Student: Here are the two sequences.

The target, the bacterial phosphocarrier protein HPr: MVETTVTVRHEVGLHARPAAIFVKTAQGFDSSITLTNLTRGSDPVDAKSIIAVFKIAIAKDHEVRIQADGPDEEAALQSLKGLIESNFGE

The starting nanobody: QVQLVESGGGLVQAGGSLRLSCAASGITLERYIVAWYRQDPGKQRALVARIFLLDLTDYDDSVKGRFTISRDNAKNTVHLQMNSLKPEDTAVYYCNAFDDYRGIEYWGQGTQVTVSS

Co-folded model of the target and the binder:
């Protein structure tokens, strides 16, 4: 299992198109992936579920934790962290 | 002027199929979360199926495996394919378009689905 912390800088947080991109990217990996909103103090949720991601209400400038556990855990973590750091290609 | 128009409802025998359509004018549905809700007489509207941006989907447990929501962005429409219909599926079905970023929501007028035994 690997994990990292990263700040979401997108104007809409992790909602709308950024959330859809994040979830679709997470679904491409075999590993179990969880996302936690550290700023709000949420429970970890399944990063492959768009409903779950919406429920933890990640806004602009919120710090989040990504955890990945599985055969491709390092690739998953780096891909999702990179997605957030690149502001979803925007 | 934004308008959502549902079509495709009607009377069908149990085990049959219907395809509902939601056509929009004044907005581009591709940019919206689009959902089908149902309303039984005397009850509040309940979510049936929802399609998010990039075609991620969510279904009520009672319709999983029987209903499929889809987008046709070229025609600015969203569809609900309803298979293996049961009398319990009888309701007025509403199209809903929601922009979660702006908090903007639109509703259609509804289409009746009646499933006979």
């Amino acid at each position: 299992m690997v994990e990292t912390t990263v700040t979401v800088r997108h104007e809409v947080g992790l909602h709308a198109r950024p959330a859809a991109i994040f979830v679709k990217t997470a679904q491409g990996f075999d590993s179990s992936i969880t996302l936690t909103n550290l700023t709000r103090g949420s429970d970890p949720v399944d990063a492959k579920s768009i409903i779950a991601v919406f429920k933890i209400a990640i806004a602009k400038d919120h710090e989040v934790r990504i955890q990945a556990d599985g055969p491709d855990e390092e690739a998953a973590l780096q891909s999702l962290k990179g997605l957030i750091e690149s502001n979803f290609g925007e | 002027q934004v308008q959502l128009v549902e079509s495709g409802g009607g009377l069908v025998q149990a085990g049959g199929s219907l395809r509902l359509s939601c056509a929009a004018s004044g907005i581009t549905l591709e940019r919206y979360i689009v959902a089908w809700y149902r309303q039984d007489p005397g009850k509040q509207r309940a979510l049936v199926a929802r399609i998010f941006l990039l075609d991620l989907t969510d279904y009520d447990d009672s319709v999983k495996g029987r209903f499929t929501i889809s987008r046709d962005n070229a025609k600015n429409t969203v569809h609900l394919q309803m298979n293996s219909l049961k009398p319990e599926d009888t309701a007025v079905y509403y199209c809903n378009a929601f922009d979660d970023y702006r908090g903007i929501e639109y509703w259609g007028q509804g289409t009746q689905v009646t499933v006979s035994s």

Where do they meet?

Tutor: The site on HPr is mostly helical, taking in Ala16, Arg17, Ala20, Ile21, Val23, Lys24, Gln27, Ile50, Ile51 and Phe54, with Val12 and His15 in loops. The nanobody, numbered sequentially along its chain, approaches with Ile33 in CDR1, Phe52, Leu53, Leu54, Leu56 and Asp58 in CDR2, and Asp100 and Tyr101 in CDR3. All structures and effects of swaps here are computed predictions, not measurements.

Student: What happens if the nanobody gets Leu56Gly and Tyr101Arg?

Tutor: That variant is predicted to bind far worse. Leu56 rests against HPr's Ala20, Val23, Lys24 and Ile50, and Tyr101 against its Val12. After the swaps, no reliable pose emerges. Glycine removes a nonpolar side chain and arginine brings charge to a nonpolar contact, so either could be responsible.

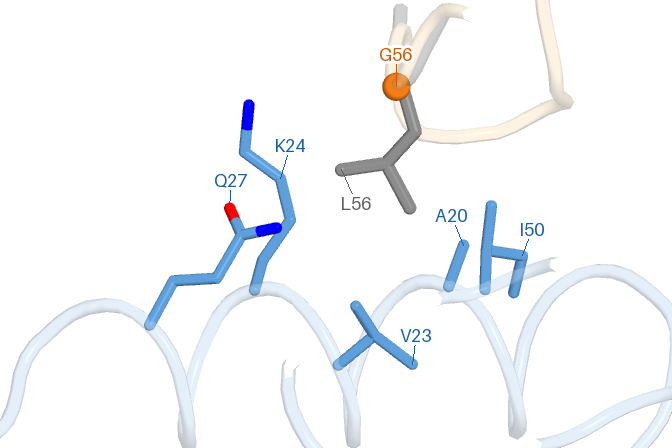
Leu56Gly laid onto the earlier pose near HPr's Ala20, Val23, Lys24 and Ile50, with the old side chain gray, the new residue orange and target residues blue. Throughout, dashed lines are the polar contacts of just the one model drawn; the discussion ignores those that don't recur across predictions.

Student: What about Leu53Pro?

Tutor: The predicted effect is positive, and this becomes the running best. Proline keeps leucine's contacts with HPr's Ala16 and Arg17. The nanobody's Ile33 and Asp100 now also pack against the target's Ala16, and Tyr101 reaches its His15, though Leu54 loses a backbone hydrogen bond to its Lys24. Proline restricts the backbone, which may hold CDR2 in a shape that seats its neighbours better.

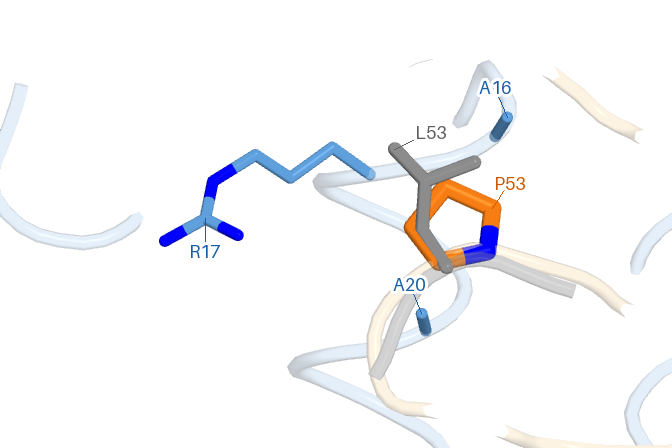
Leu53Pro beside HPr's Ala16, Arg17 and Ala20.

Student: With Pro53 in place, what do Phe52Asp and Leu56Ala do?

Tutor: They are predicted to make binding much worse. Phe52 covers HPr's Ile50 and Phe54, next to the patch under Leu56, and the variant finds no dependable pose. Burying a carboxylate is costly, and alanine fills less space than leucine, but their effects can't be separated.

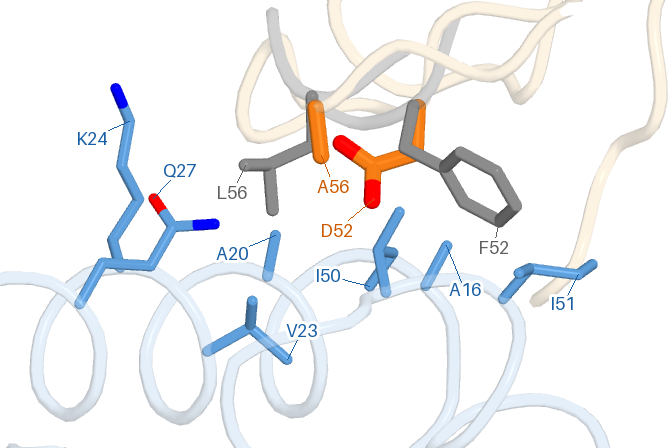
Phe52Asp and Leu56Ala laid onto the earlier pose near HPr's Ala20, Val23, Ile50 and Ile51.

Student: And Leu56Val alone?

Tutor: The predicted effect is strongly negative. Valine still touches HPr's Lys24 and Ile50 but no longer reaches Ala20 or Val23, and the return of the nanobody's Leu54 hydrogen bond doesn't compensate. Being nonpolar seems insufficient here without leucine's reach.

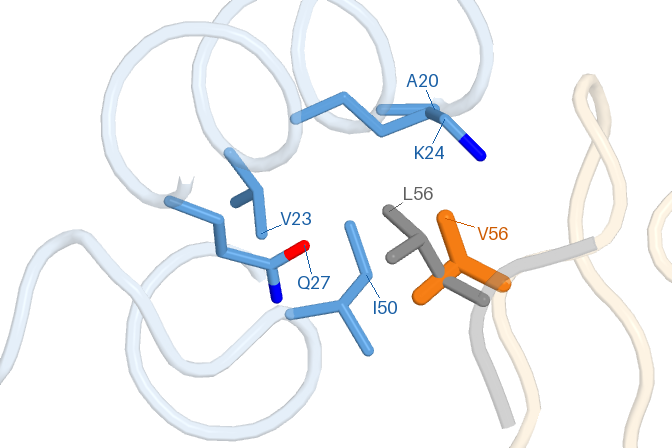
Leu56Val facing HPr's Ala20, Val23, Lys24 and Ile50.

Student: How do Leu54Thr and Tyr101Phe fare?

Tutor: Predicted binding is far worse. The nanobody's Leu54 lies across HPr's Ala20, Ile21 and Lys24, and Tyr101 on its Val12 and His15; the variant has no trustworthy pose. Threonine is shorter and more polar than leucine, while phenylalanine drops a hydroxyl. This pair alone can't tell us which matters.

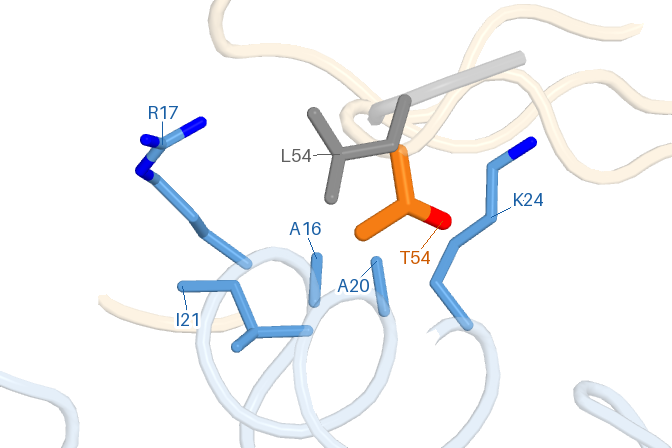
Leu54Thr laid onto the earlier pose near HPr's Ala20, Ile21 and Lys24.

Student: What does Arg31Asp do in CDR1?

Tutor: Predicted binding is about the same, so the running best stands. Arg31 has no consistent target contact, whereas aspartate forms a salt bridge with HPr's Arg17. Meanwhile, the nanobody's Tyr101 loses the target's His15. The changes may cancel, or the bridge may be worth little in competition with water.

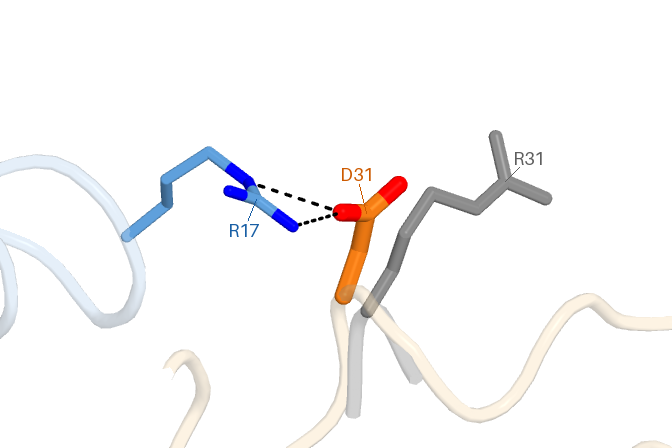
Arg31Asp beside HPr's Arg17.

Student: Suppose we combine Leu56Phe and Asp100Lys?

Tutor: The predicted effect is heavily negative. In the running best, Asp100 hydrogen-bonds to HPr's His15 and the backbone of Ala16, and packs against both and Phe54. The variant has no convincing pose. Lysine can't accept those bonds, and a rigid ring may not fit leucine's space, so both swaps are suspects.

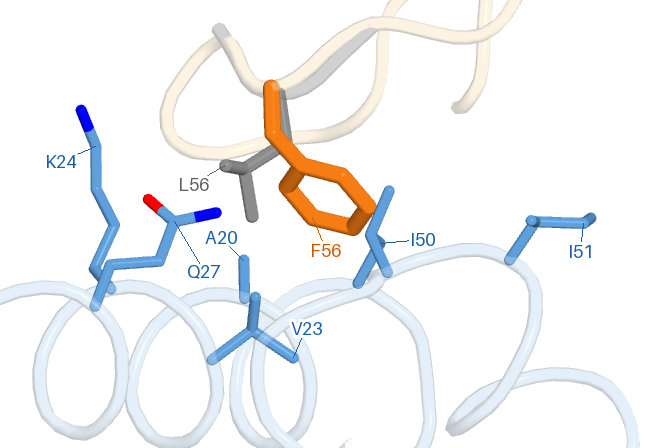
Leu56Phe laid onto the earlier pose near HPr's Ala20, Val23, Lys24 and Ile50.

Student: And Thr28Ile?

Tutor: It leaves predicted binding essentially unchanged and isn't kept. Neither residue at this CDR1 position makes a lasting contact with HPr, so the added nonpolar surface apparently has nothing to cover.

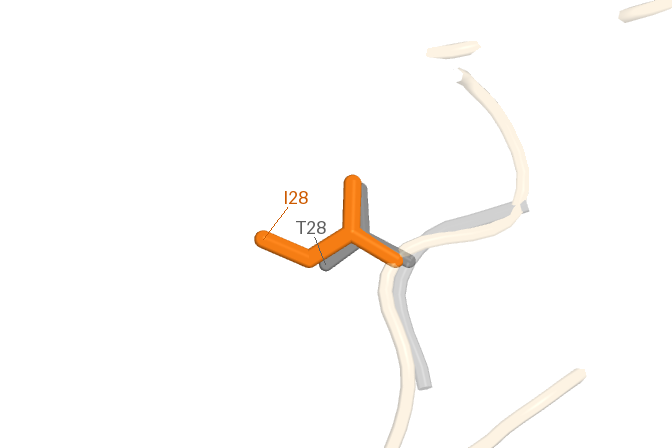
Thr28Ile, with no target residue close enough to draw.

Student: What about Phe52Val with Asp58Phe?

Tutor: That pair is predicted to bind much worse. The nanobody's Phe52 meets HPr's Ile50 and Phe54, and Asp58 meets its Ile51, but the variant can't be placed with confidence. Valine may leave a gap, or the new ring may crowd the interface.

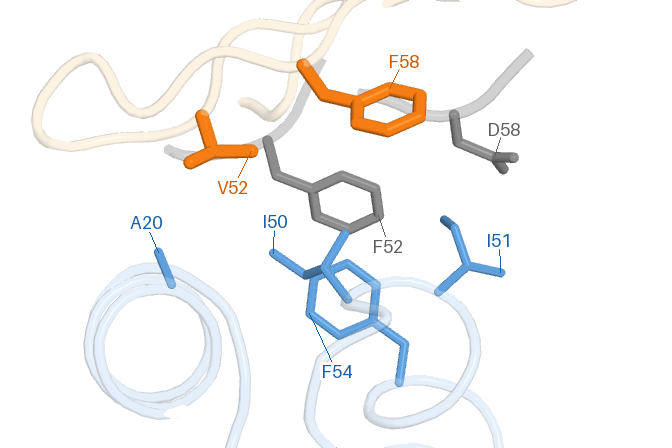
Phe52Val and Asp58Phe near HPr's Ile50, Ile51 and Phe54.

Student: How does Asp100Phe turn out?

Tutor: The predicted effect is large and negative, with no credible pose remaining. Phenylalanine's side chain can't replace aspartate's hydrogen bonds to HPr's His15 and Ala16, and it is much bulkier. This spot probably needs a small acceptor, despite the target's Phe54 nearby.

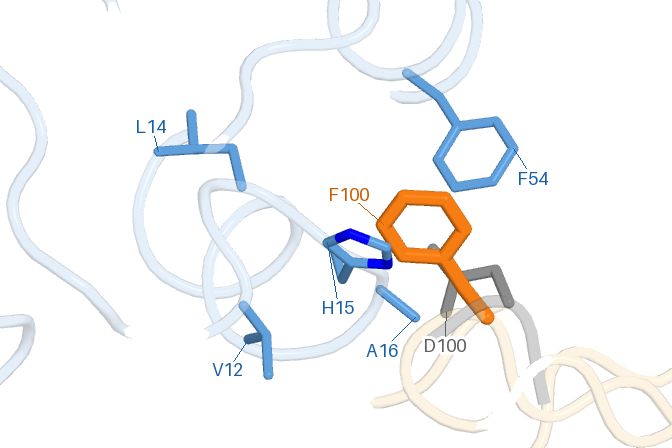
Asp100Phe laid onto the earlier pose near HPr's His15, Ala16 and Phe54.

Student: What if Pro53Trp is tried?

Tutor: The variant is predicted to bind about as well, and proline stays. Tryptophan keeps HPr's Ala16 and Arg17 and adds Ala20, and the nanobody's Leu54 regains its hydrogen bond. However, Ile33 loses the target's Ala16, Asp58 its Ile51, and Asp100 its packing against His15. It looks like an even trade, so proline's rigidity isn't the only solution here.

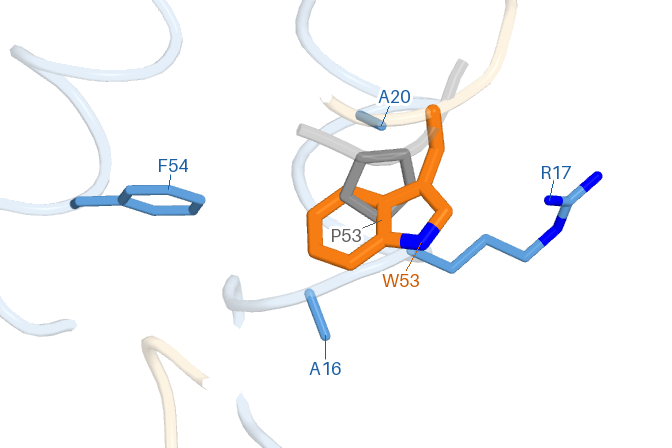
Pro53Trp beside HPr's Ala16, Arg17 and Ala20.

Student: And Tyr101Phe by itself?

Tutor: There is no real change in predicted binding, and tyrosine stays. The ring still lies on HPr's Val12 while losing His15, so the hydroxyl seems dispensable. That points to Leu54Thr as the likely cause of the earlier pair's drop.

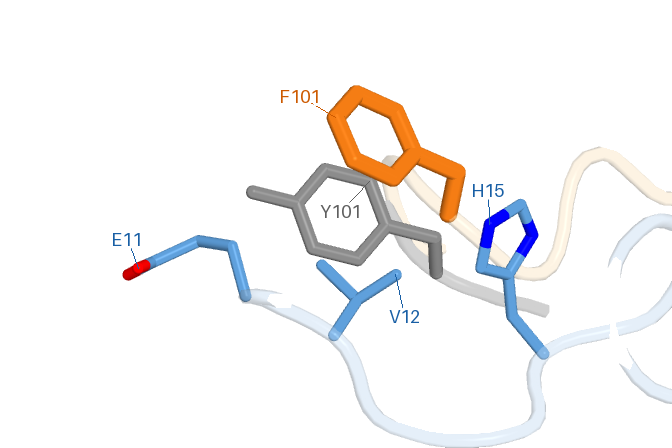
Tyr101Phe near HPr's Glu11, Val12 and His15.

Student: What does Arg50Ile do?

Tutor: It is predicted to bind far worse. The nanobody's Arg50 only grazes HPr's Ile51, yet with isoleucine no reliable pose is found. The contacts don't explain this; arginine might be supporting the nanobody's own binding surface.

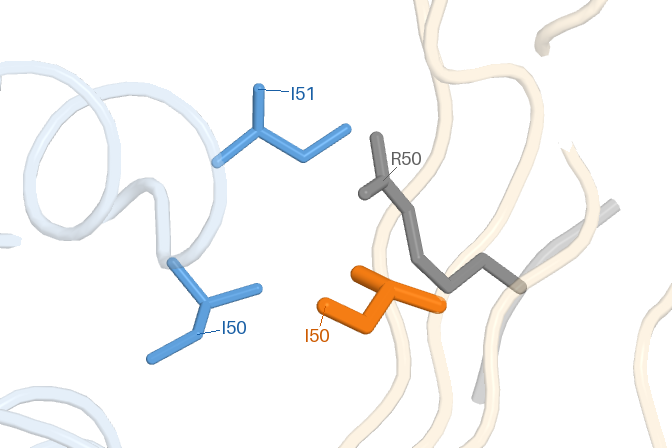
Arg50Ile near HPr's Ile50 and Ile51.

Student: How about Arg31Asp together with Leu56Ile?

Tutor: The predicted effect is negative. Asp31 again pairs with HPr's Arg17, and isoleucine touches the same target residues as leucine. The nanobody's Tyr101 gains the target's Glu11, while Ile33 loses its Ala16. Since Arg31Asp alone is neutral, isoleucine is the likelier cause, perhaps because branching near the backbone makes a poorer fit.

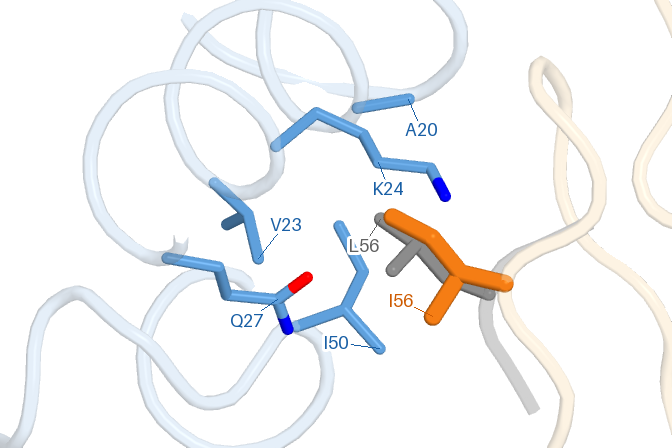
Leu56Ile facing HPr's Ala20, Val23, Lys24 and Ile50.

Student: And Leu56Lys with Tyr101Lys?

Tutor: Much worse binding is predicted, with no dependable pose. Both swaps put positive charge where the nanobody had largely nonpolar contacts, one near HPr's Lys24 and the other at its Val12 and His15. Either could be the problem.

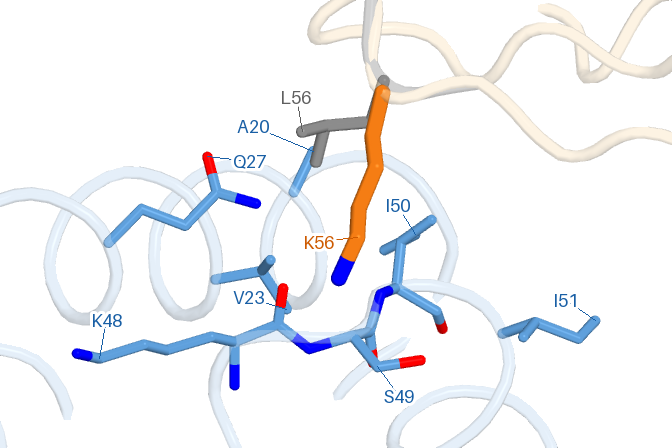
Leu56Lys laid onto the earlier pose near HPr's Ala20, Val23 and Ile50.

Student: What comes of Arg50Glu and Leu54Tyr?

Tutor: Their predicted effect is strongly negative, and the pose becomes uncertain. Glutamate reverses the charge at a position already sensitive to change, and tyrosine may be too large for leucine's place on HPr's Ala20, Ile21 and Lys24. Neither can be singled out.

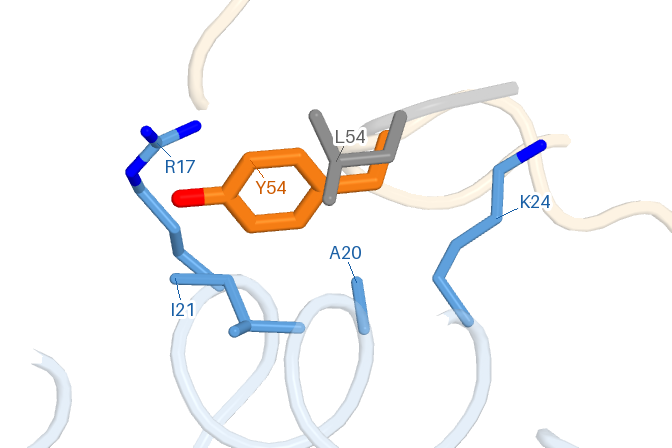
Leu54Tyr laid onto the earlier pose near HPr's Ala20, Ile21 and Lys24.

Student: What about Arg31Asp with Phe52Trp?

Tutor: This variant is predicted to bind better and becomes the running best. Asp31 makes its salt bridge with HPr's Arg17, and tryptophan takes over phenylalanine's contacts with the target's Ile50 and Phe54, plausibly covering them more fully. Arg31Asp alone is neutral, but Phe52Trp isn't seen alone, so the gain may come from the larger ring or from the combination.

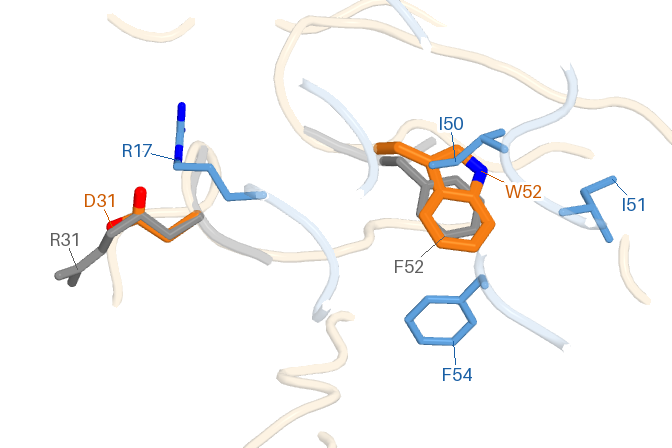
Phe52Trp and Arg31Asp with HPr's Arg17, Ile50, Ile51 and Phe54.

Student: Carrying both forward, what does Asp100Met do?

Tutor: Predicted binding gets far worse. Aspartate nestles against HPr's His15, Ala16 and Phe54 and bonds to the Ala16 backbone; methionine yields no convincing pose. As a flexible nonpolar chain fares like the rigid ring, losing the carboxylate is probably what hurts.

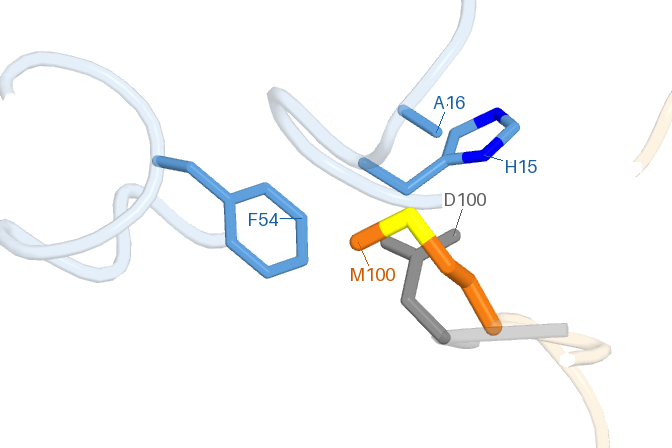
Asp100Met laid onto the earlier pose near HPr's His15, Ala16 and Phe54.

Student: And Leu56Glu?

Tutor: The predicted effect is sharply negative. The pose shifts, and glutamate leaves HPr's Ala20, Val23 and Lys24 to lie against Ser49, Ile50 and Ile51, hydrogen-bonding to Ser49 and the Ile50 backbone. The nanobody's Leu54 gains the target's Val23, but Trp52 loses its Ile50, and Ile33 and Pro53 lose its Ala16. The charge seems to find polar partners at the expense of the surrounding packing.

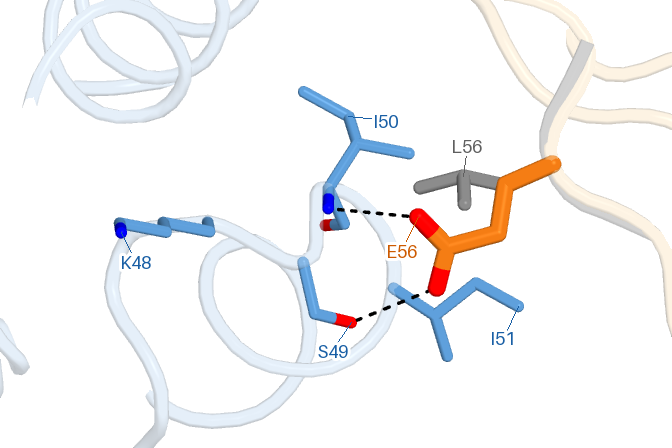
Leu56Glu near HPr's Ser49, Ile50 and Ile51, with the old binder laid onto the new pose.

Student: Which design is best overall?

Tutor: The one with Arg31Asp, Phe52Trp and Leu53Pro. It is predicted to bind far better than the start, though confidence in its modelled interface is only moderate.

Its sequence is: QVQLVESGGGLVQAGGSLRLSCAASGITLEDYIVAWYRQDPGKQRALVARIWPLDLTDYDDSVKGRFTISRDNAKNTVHLQMNSLKPEDTAVYYCNAFDDYRGIEYWGQGTQVTVSS

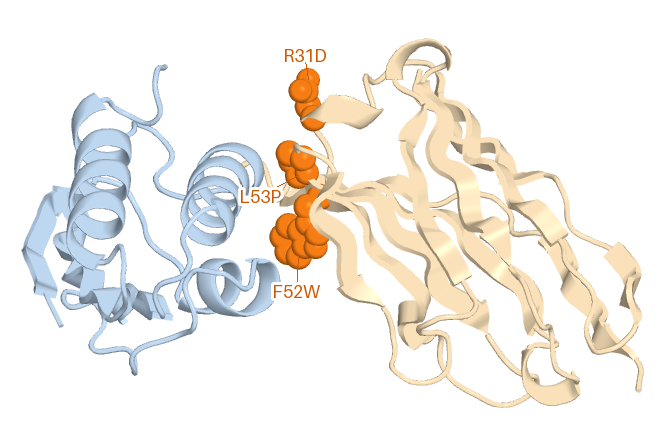
The final complex, with HPr pale blue, the nanobody pale orange and the side chains that differ from the start as orange spheres.

Student: So what does HPr want from a binder?

Tutor: The predictions favor close nonpolar packing from CDR2 and a polar anchor from CDR3. Nanobody position 56 prefers leucine, spanning HPr's Ala20, Val23, Lys24 and Ile50; every variant replacing it does worse. Position 100 prefers aspartate, bonded to the target's Ala16 backbone. A large aromatic at 52 suits HPr's Ile50 and Phe54, and proline or tryptophan at 53 suits its Ala16 and Arg17. Leucine at 54 also looks worth keeping, although that evidence comes from paired swaps.

At the edges, position 101 takes tyrosine or phenylalanine against the target's Val12, and Asp31 pairs with its Arg17, though without a gain by itself. The predictions argue against shortening or charging the CDR2 side chains that cover nonpolar surface, against nonpolar replacements for Asp100, and against changing the nanobody's Arg50 just because it makes so little contact.